The target was the plasmid stabilization protein ParE from Bradyrhizobium, and the binder was a 123-residue nanobody. All structures and binding outcomes described here came from computation, and none was measured.

Target sequence: MAERRWRVRLGAAAEVDFANILKWTTENFGTRLSRTYRDTLVQAIGELANGPDVVVSKTPDEIMAGLRTLHVARRGRRGSHFLMYRAAPNSTIEIVRILHDRIDLQRHVPSASDESAG

Starting nanobody: QVKLEESGGGSVQAGGSLRLSCAASGHISSFKGMGWFRQVPGKEREGVARINLSTGFTWYADSVRDRFTISQDNAKNTVYLQMNSLKLEDTAIYYCTLDSAFYVNPNDDFDVWGQGTQVTVSS

Predicted complex (target, then binder):
Amino acid sequence: MAERRWRVRLGAAAEVDFANILKWTTENFGTRLSRTYRDTLVQAIGELANGPDVVVSKTPDEIMAGLRTLHVARRGRRGSHFLMYRAAPNSTIEIVRILHDRIDLQRHVPSASDESAG
Amino acid sequence: QVKLEESGGGSVQAGGSLRLSCAASGHISSFKGMGWFRQVPGKEREGVARINLSTGFTWYADSVRDRFTISQDNAKNTVYLQMNSLKLEDTAIYYCTLDSAFYVNPNDDFDVWGQGTQVTVSS
């Protein structure tokens, strides 16, 4: 079952996302919670070493082809982010972004042609 | 042809500290990840700490998190591993590694390896 091990790397944008999430968590909830949340993110990232087809991952091809997501709230842990990742050659997973549920909605607010001057 | 030179290993009492250095010589502009693996004789190598040379982003194994700190000196192509609160299980040969990408999990596919430096922690 664990004979094949995938390499996992953070893309540059995902590194920034990771650092910003922990900075924000520290500023708003303190160092203790930030450390716990770091471990939550680390655990979710580590699950991708088992391959891109993690049972609960989603394929948001309707958004961007070839990308998958895995929510970090797993195995009893709490969180409000998902990993956006893709498979690359040589059994490699590249994490492209780490996005918050609500921030992602702001990025995709449709042009409201019926309610705003859009 | 990139070369890595480790230094700073040695013997220390449990609870003590050591600082490892790794200097890279040659053209390293195509490399993104630099860091440390360790190996207890007779066991598999395991990752310890890594730093992204371009961004400064750091990553640590769970067993050393909050005890070890990796840092870099951009002017000297050198990374350091500050090892605090050392435990008996930290006894190992520590290898500096340099890699073309920044991987967060341990893996065997590193492009350049140092010769290793022994760290021995005693009670």

Residues are numbered sequentially along each chain, without an antibody numbering scheme. In the starting design, CDR3 lay along a target strand. Binder Val104 paired backbone to backbone with target Val8, Asn105 hydrogen-bonded to the backbone of target Trp6 and Val8, and Tyr103 rested on target Arg7 and Arg9.

In CDR2, Asn52 and Thr55 hydrogen-bonded to target Glu15, while Phe57 and Trp59 covered a hydrophobic patch formed by target Leu10, Phe18, Val42 and Ile45. Each variant was compared with the parent sequence, meaning the best design up to that point.

## Variant 1

According to the structural model, Thr55→Leu with Ala101→Val greatly decreased binding. Thr55 had offered target Glu15 a hydroxyl, which leucine lacks, while Ala101 in CDR3 had only grazed target Arg9. The variant could not be placed reliably, so the cause was unclear.

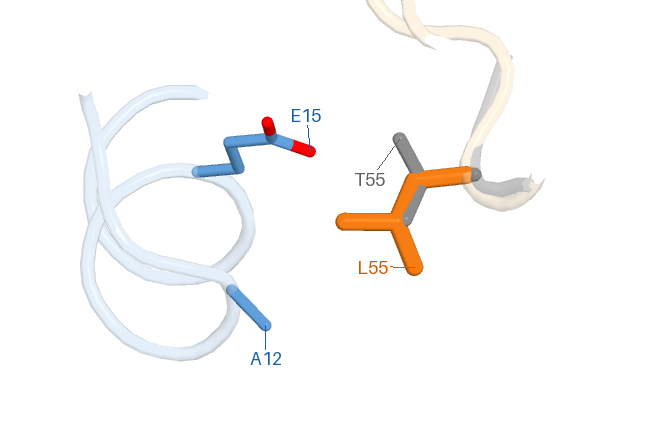
Thr55→Leu laid onto the parent's pose near target Ala12 and Glu15, with the old side chain gray, the new one orange and target residues blue. Here and below, any dashes link polar atoms that lie close in one sampled model; the text counts only contacts that most of the models share.

## Variant 2

Val104→Phe with Pro106→Ser sharply weakened predicted binding, and no dependable pose emerged. Val104 had packed against target Val8 and Leu10, whereas Pro106 had hardly reached target Arg5. Added bulk or a more flexible CDR3 might have disturbed the strand pairing, but the two effects could not be separated.

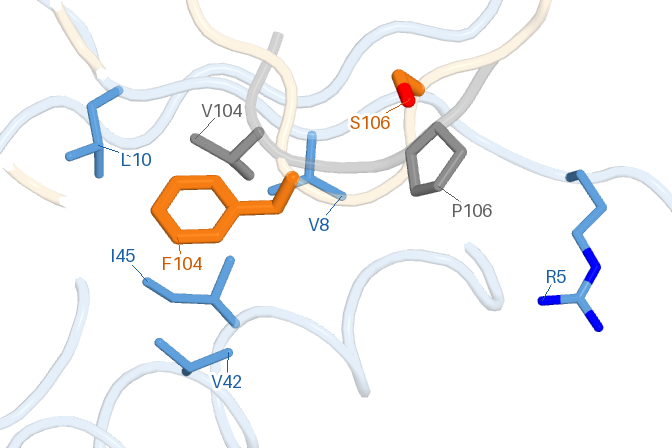
Val104→Phe and Pro106→Ser with target Arg5, Val8, Leu10, Val42 and Ile45.

## Variant 3

Where Trp59→Val and Pro106→Arg were made, predicted affinity slipped. Trp59 had covered target Phe18, Val42 and Ile45, a surface the much smaller valine probably could not reach. Neither new residue held a consistent contact, and binder Tyr103 lost its hydrogen bond to target Arg7.

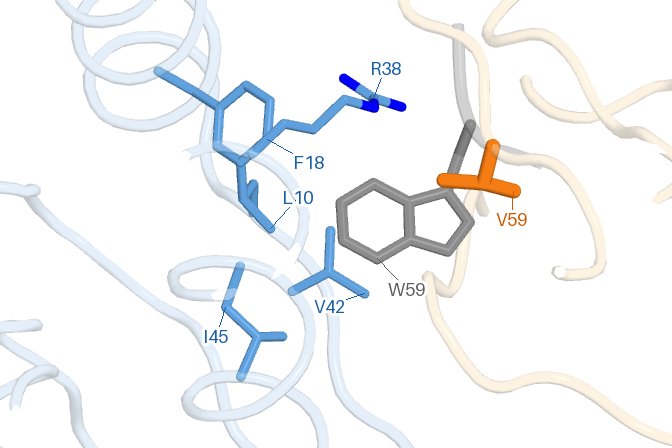
Trp59→Val with target Leu10, Phe18, Arg38, Val42 and Ile45.

## Variant 4

Phe102→Pro with Tyr103→Arg likely made a far poorer binder than the parent sequence, and its placement was uncertain. Phe102 had only brushed the target, but proline would constrain the backbone close to the strand pairing. Arginine at 103 would bring positive charge to target Arg7 and Arg9, where the tyrosine ring had rested.

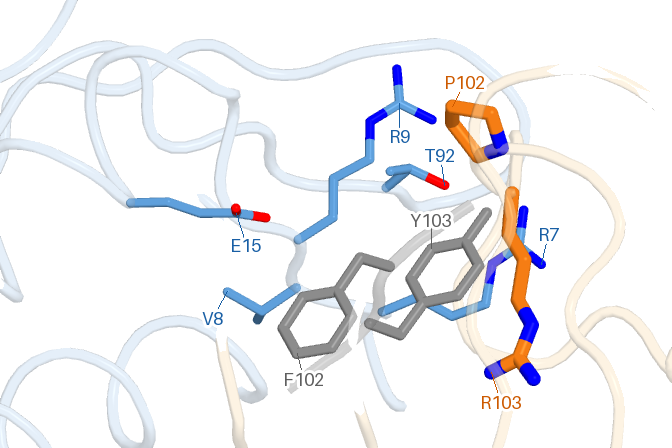
Phe102→Pro and Tyr103→Arg laid onto the parent's pose near target Arg7, Val8, Arg9, Glu15 and Thr92.

## Variant 5

Phe102→Tyr with Pro106→Glu gave a much worse predicted binder, with no trustworthy pose. One substitution added a hydroxyl, and the other replaced a rigid residue with a charged one. Both original CDR3 residues had made only marginal contact, so the contacts did not explain the loss.

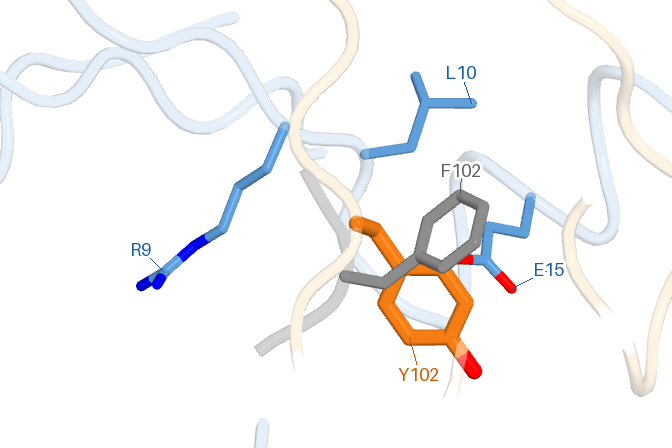
Phe102→Tyr with target Arg9, Leu10 and Glu15.

## Variant 6

In the structural model, Asn52→Tyr with Tyr103→Trp decreased binding. Trp103 spread over target Arg7, Val8, Arg9 and Thr92, but lacked the tyrosine's hydrogen bond to Arg7. Tyr52 made no lasting contact, and target Glu15 lost its hydrogen bonds from both binder positions 52 and 55. Broader packing and a new salt bridge from binder Lys32 to Glu15 apparently did not compensate.

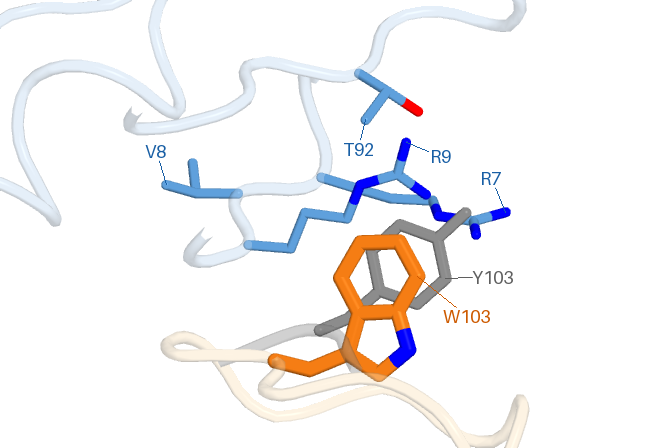
Tyr103→Trp with target Arg7, Val8, Arg9 and Thr92.

## Variant 7

Phe102→Glu with Asn105→Tyr severely weakened modelled binding and left the pose unresolved. Asn105 had hydrogen-bonded to the backbone of target Trp6 and Val8, a job suited to a compact amide and probably difficult for tyrosine. Glu102 would also place negative charge near target Glu15.

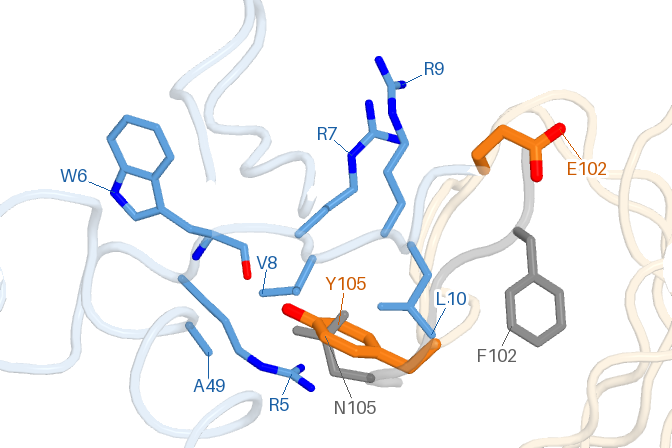
Asn105→Tyr and Phe102→Glu laid onto the parent's pose near target Arg5 through Leu10 and Ala49.

## Variant 8

With Thr55→Ser and Phe57→Val, predicted affinity fell steeply, and no convincing complex formed. Serine kept a hydroxyl that could in principle bond to target Glu15. Valine removed the ring that had packed on target Leu10, Glu15 and Phe18, which seemed the likelier cause, although it was not tested alone.

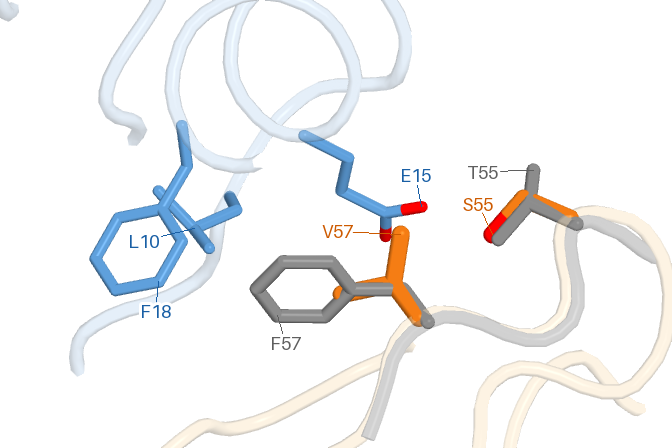
Phe57→Val and Thr55→Ser laid onto the parent's pose near target Leu10, Glu15 and Phe18.

## Variant 9

Asn52→Leu with Pro106→Ala likely produced a poorer binder than the parent sequence. Leucine is close to asparagine in size, but its side chain cannot hydrogen-bond to target Glu15. Pro106 had little contact to lose. Without a reliable pose, the missing hydrogen bond remained only a plausible explanation.

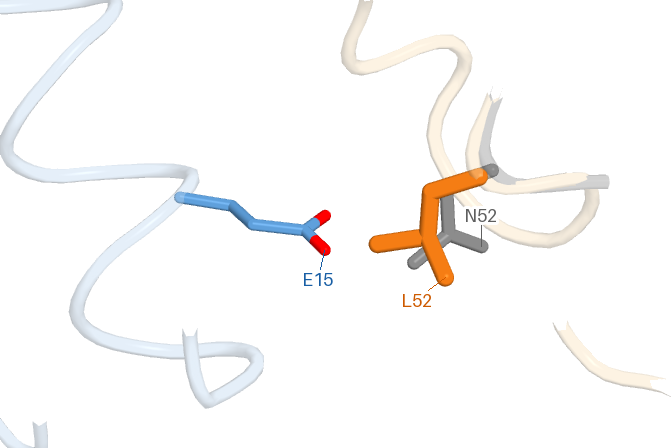
Asn52→Leu laid onto the parent's pose near target Glu15.

## Variant 10

Phe102→Val with Tyr103→Ile yielded a far worse predicted binder that could not be positioned with confidence. Two CDR3 rings became branched aliphatic side chains. Isoleucine could offer target Arg7 and Arg9 neither a flat aromatic face nor a hydroxyl, which may have contributed.

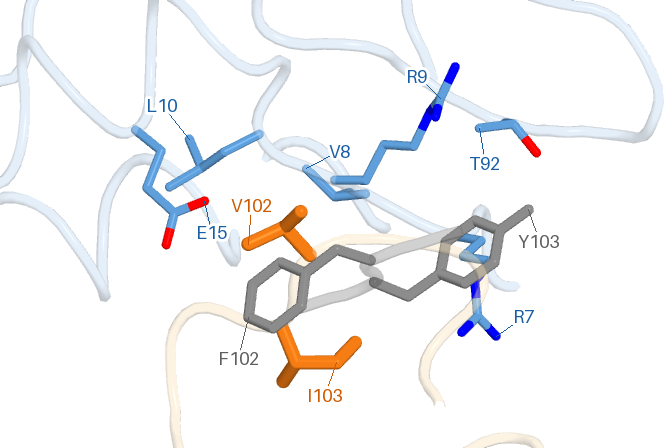
Tyr103→Ile and Phe102→Val with target Arg7 through Leu10, Glu15 and Thr92.

## Variant 11

According to the structural model, Thr55→Leu with Val104→Phe increased binding. Phe104 kept the backbone bond to target Val8 and reached Val42 and Ile45, which valine had not. Leu55 packed against target Glu15 instead of hydrogen-bonding to it, and binder Lys32 in CDR1 gained a salt bridge to that residue. The pose shifted, and binder Trp59 left target Phe18 and Val42.

Both substitutions had appeared with other partners in variants 1 and 2, so their value evidently depended on context. The pair was carried forward as the new parent sequence.

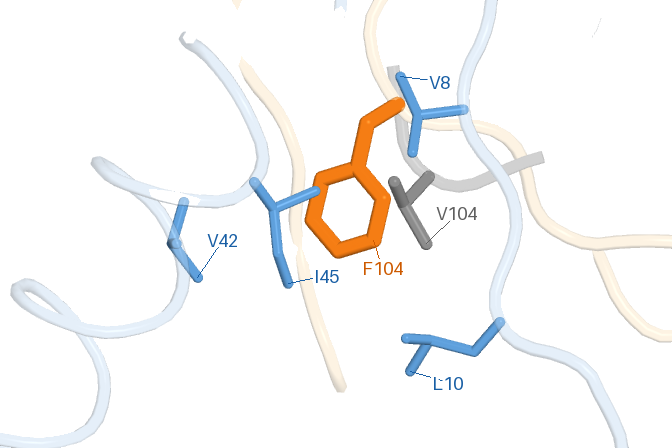
Val104→Phe with target Val8, Leu10, Val42 and Ile45.

## Variant 12

Asn52→His with Pro106→Ala improved predicted binding. His52 kept the hydrogen bond to target Glu15 and added packing against it, while Ala106, like the proline, only skimmed target Arg7. In another pose shift, binder Leu55 reached target Ala19 and Phe57 moved from target Leu10 toward Arg38.

The contrast with variant 9 suggested a preference for a compact hydrogen-bond donor at 52, although the parents differed. Both substitutions joined the parent sequence.

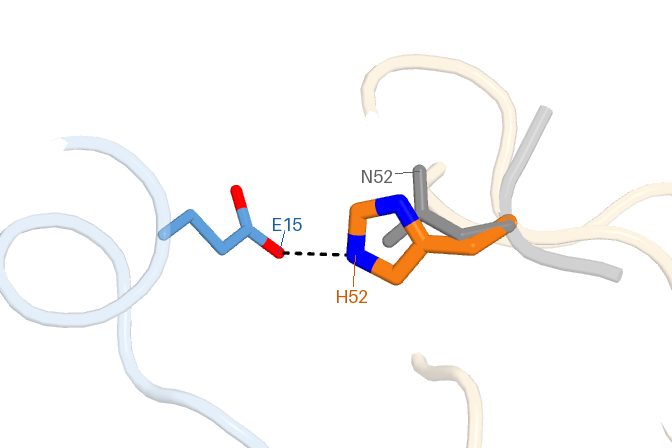
Asn52→His with target Glu15.

## Variant 13

Where Phe57→Leu and Phe104→Pro were made, modelled affinity dropped sharply. Leu57 retained the contacts with target Phe18, Arg38 and Val42. Pro104, which has no backbone NH, lost the bond to target Val8 and the packing on Leu10, Val42 and Ile45. The pose shifted and binder Phe102 paired with Val8 instead, suggesting that proline had displaced the loop along the strand.

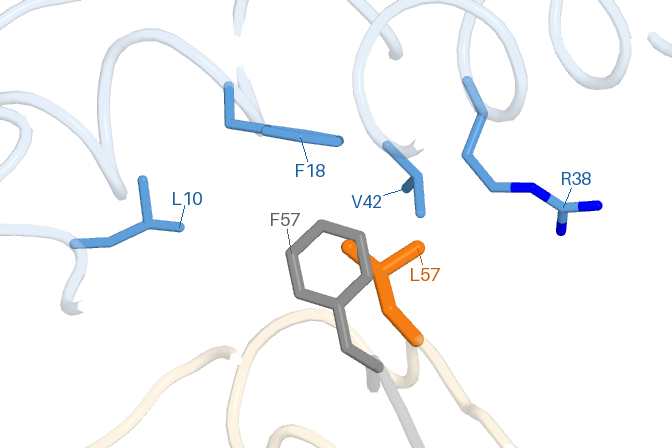
Phe57→Leu with target Leu10, Phe18, Arg38 and Val42.

## Variant 14

Leu55→Ile with Tyr103→Glu was likely far poorer at binding than the parent sequence. Glu103 formed salt bridges with target Arg7 and Arg9, but gave up the aromatic ring. Ile55 moved from target Glu15 and Ala19 to Phe18, and binder Phe57 lost target Phe18 and Arg38. The added charge pairing apparently did not offset these changes.

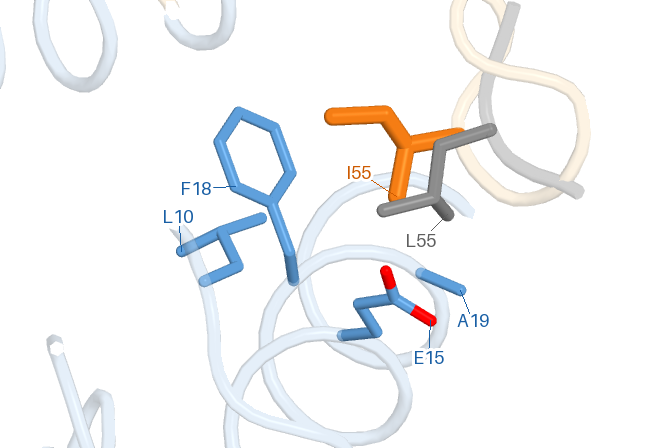
Leu55→Ile with target Leu10, Glu15, Phe18 and Ala19.

## Variant 15

Lys32→Leu with Phe104→Tyr made a much worse predicted binder. Leu32 still touched target Glu15 but could not form the salt bridge. Tyr104 kept the phenylalanine's contacts and added target Phe18, possibly at the cost of burying a hydroxyl in a hydrophobic patch. Binder Phe57 again lost target Phe18 and Arg38.

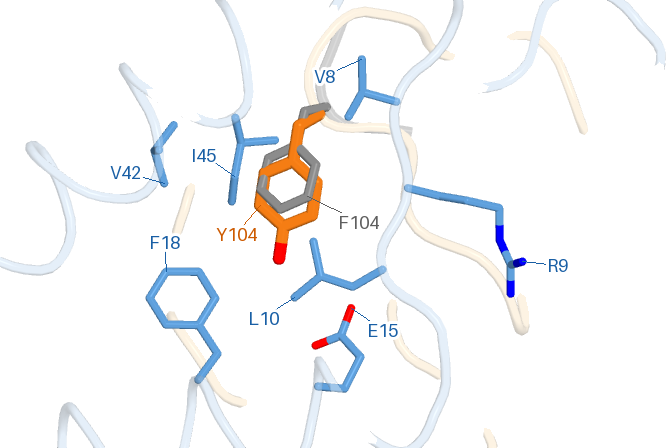
Phe104→Tyr with target Val8, Arg9, Leu10, Glu15, Phe18, Val42 and Ile45.

## Variant 16

In the structural model, Phe57→Tyr with Asp109→Glu greatly decreased binding. Tyr57 still packed on target Phe18, Arg38 and Val42, and Glu109 in CDR3 kept the salt bridge to target Arg7. The losses lay nearby: binder Asp108 released Arg7, Tyr103 lost its hydrogen bond to target Arg9, and Leu55 left target Glu15. Even these conservative substitutions seemed to unsettle their neighbours.

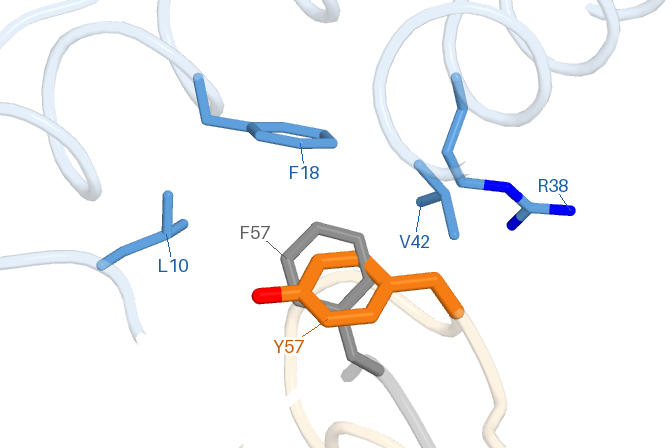
Phe57→Tyr with target Leu10, Phe18, Arg38 and Val42.

## What this target wants from a binder

The best design was variant 12, carrying Asn52→His, Thr55→Leu, Val104→Phe and Pro106→Ala. It was predicted to bind far better than the starting design, with a confidently modelled interface.

Final sequence: QVKLEESGGGSVQAGGSLRLSCAASGHISSFKGMGWFRQVPGKEREGVARIHLSLGFTWYADSVRDRFTISQDNAKNTVYLQMNSLKLEDTAIYYCTLDSAFYFNANDDFDVWGQGTQVTVSS

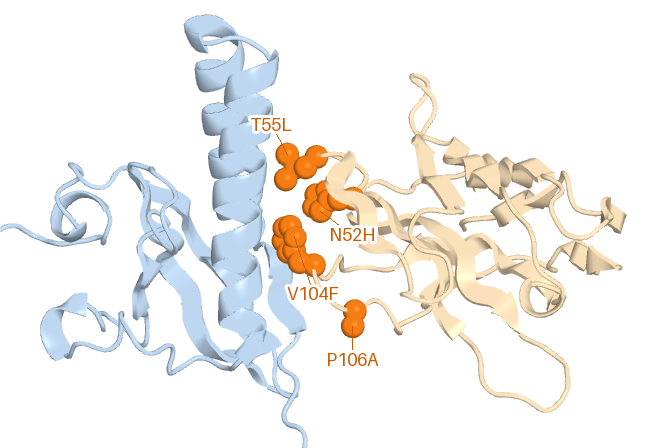
The final complex, with the target pale blue, the binder pale orange and side chains that differ from the start as orange spheres.

Because substitutions came in pairs, preferences at single positions were inferences. Along the target strand, the predictions favored CDR3 hydrogen bonding from the backbone of position 104 and from Asn105, with Tyr103 lying on target Arg7 and Arg9, and Asp108 and Asp109 pairing with Arg7.

On the target's hydrophobic patch, they favored phenylalanine at binder position 104 against Leu10, Val42 and Ile45, and at 57 against Phe18, Val42 and neighbouring Arg38. Around target Glu15, they favored a positive charge at 32, a compact hydrogen-bond donor at 52 and, alongside Phe104, leucine at 55.

The predictions disfavored variants with proline at 102 or 104, tyrosine at 57, 104 or 105, leucine at 32, leucine or tyrosine at 52, or valine at 57 or 59. Every variant that replaced Phe102 or Tyr103 also fared worse, even when it gained contacts.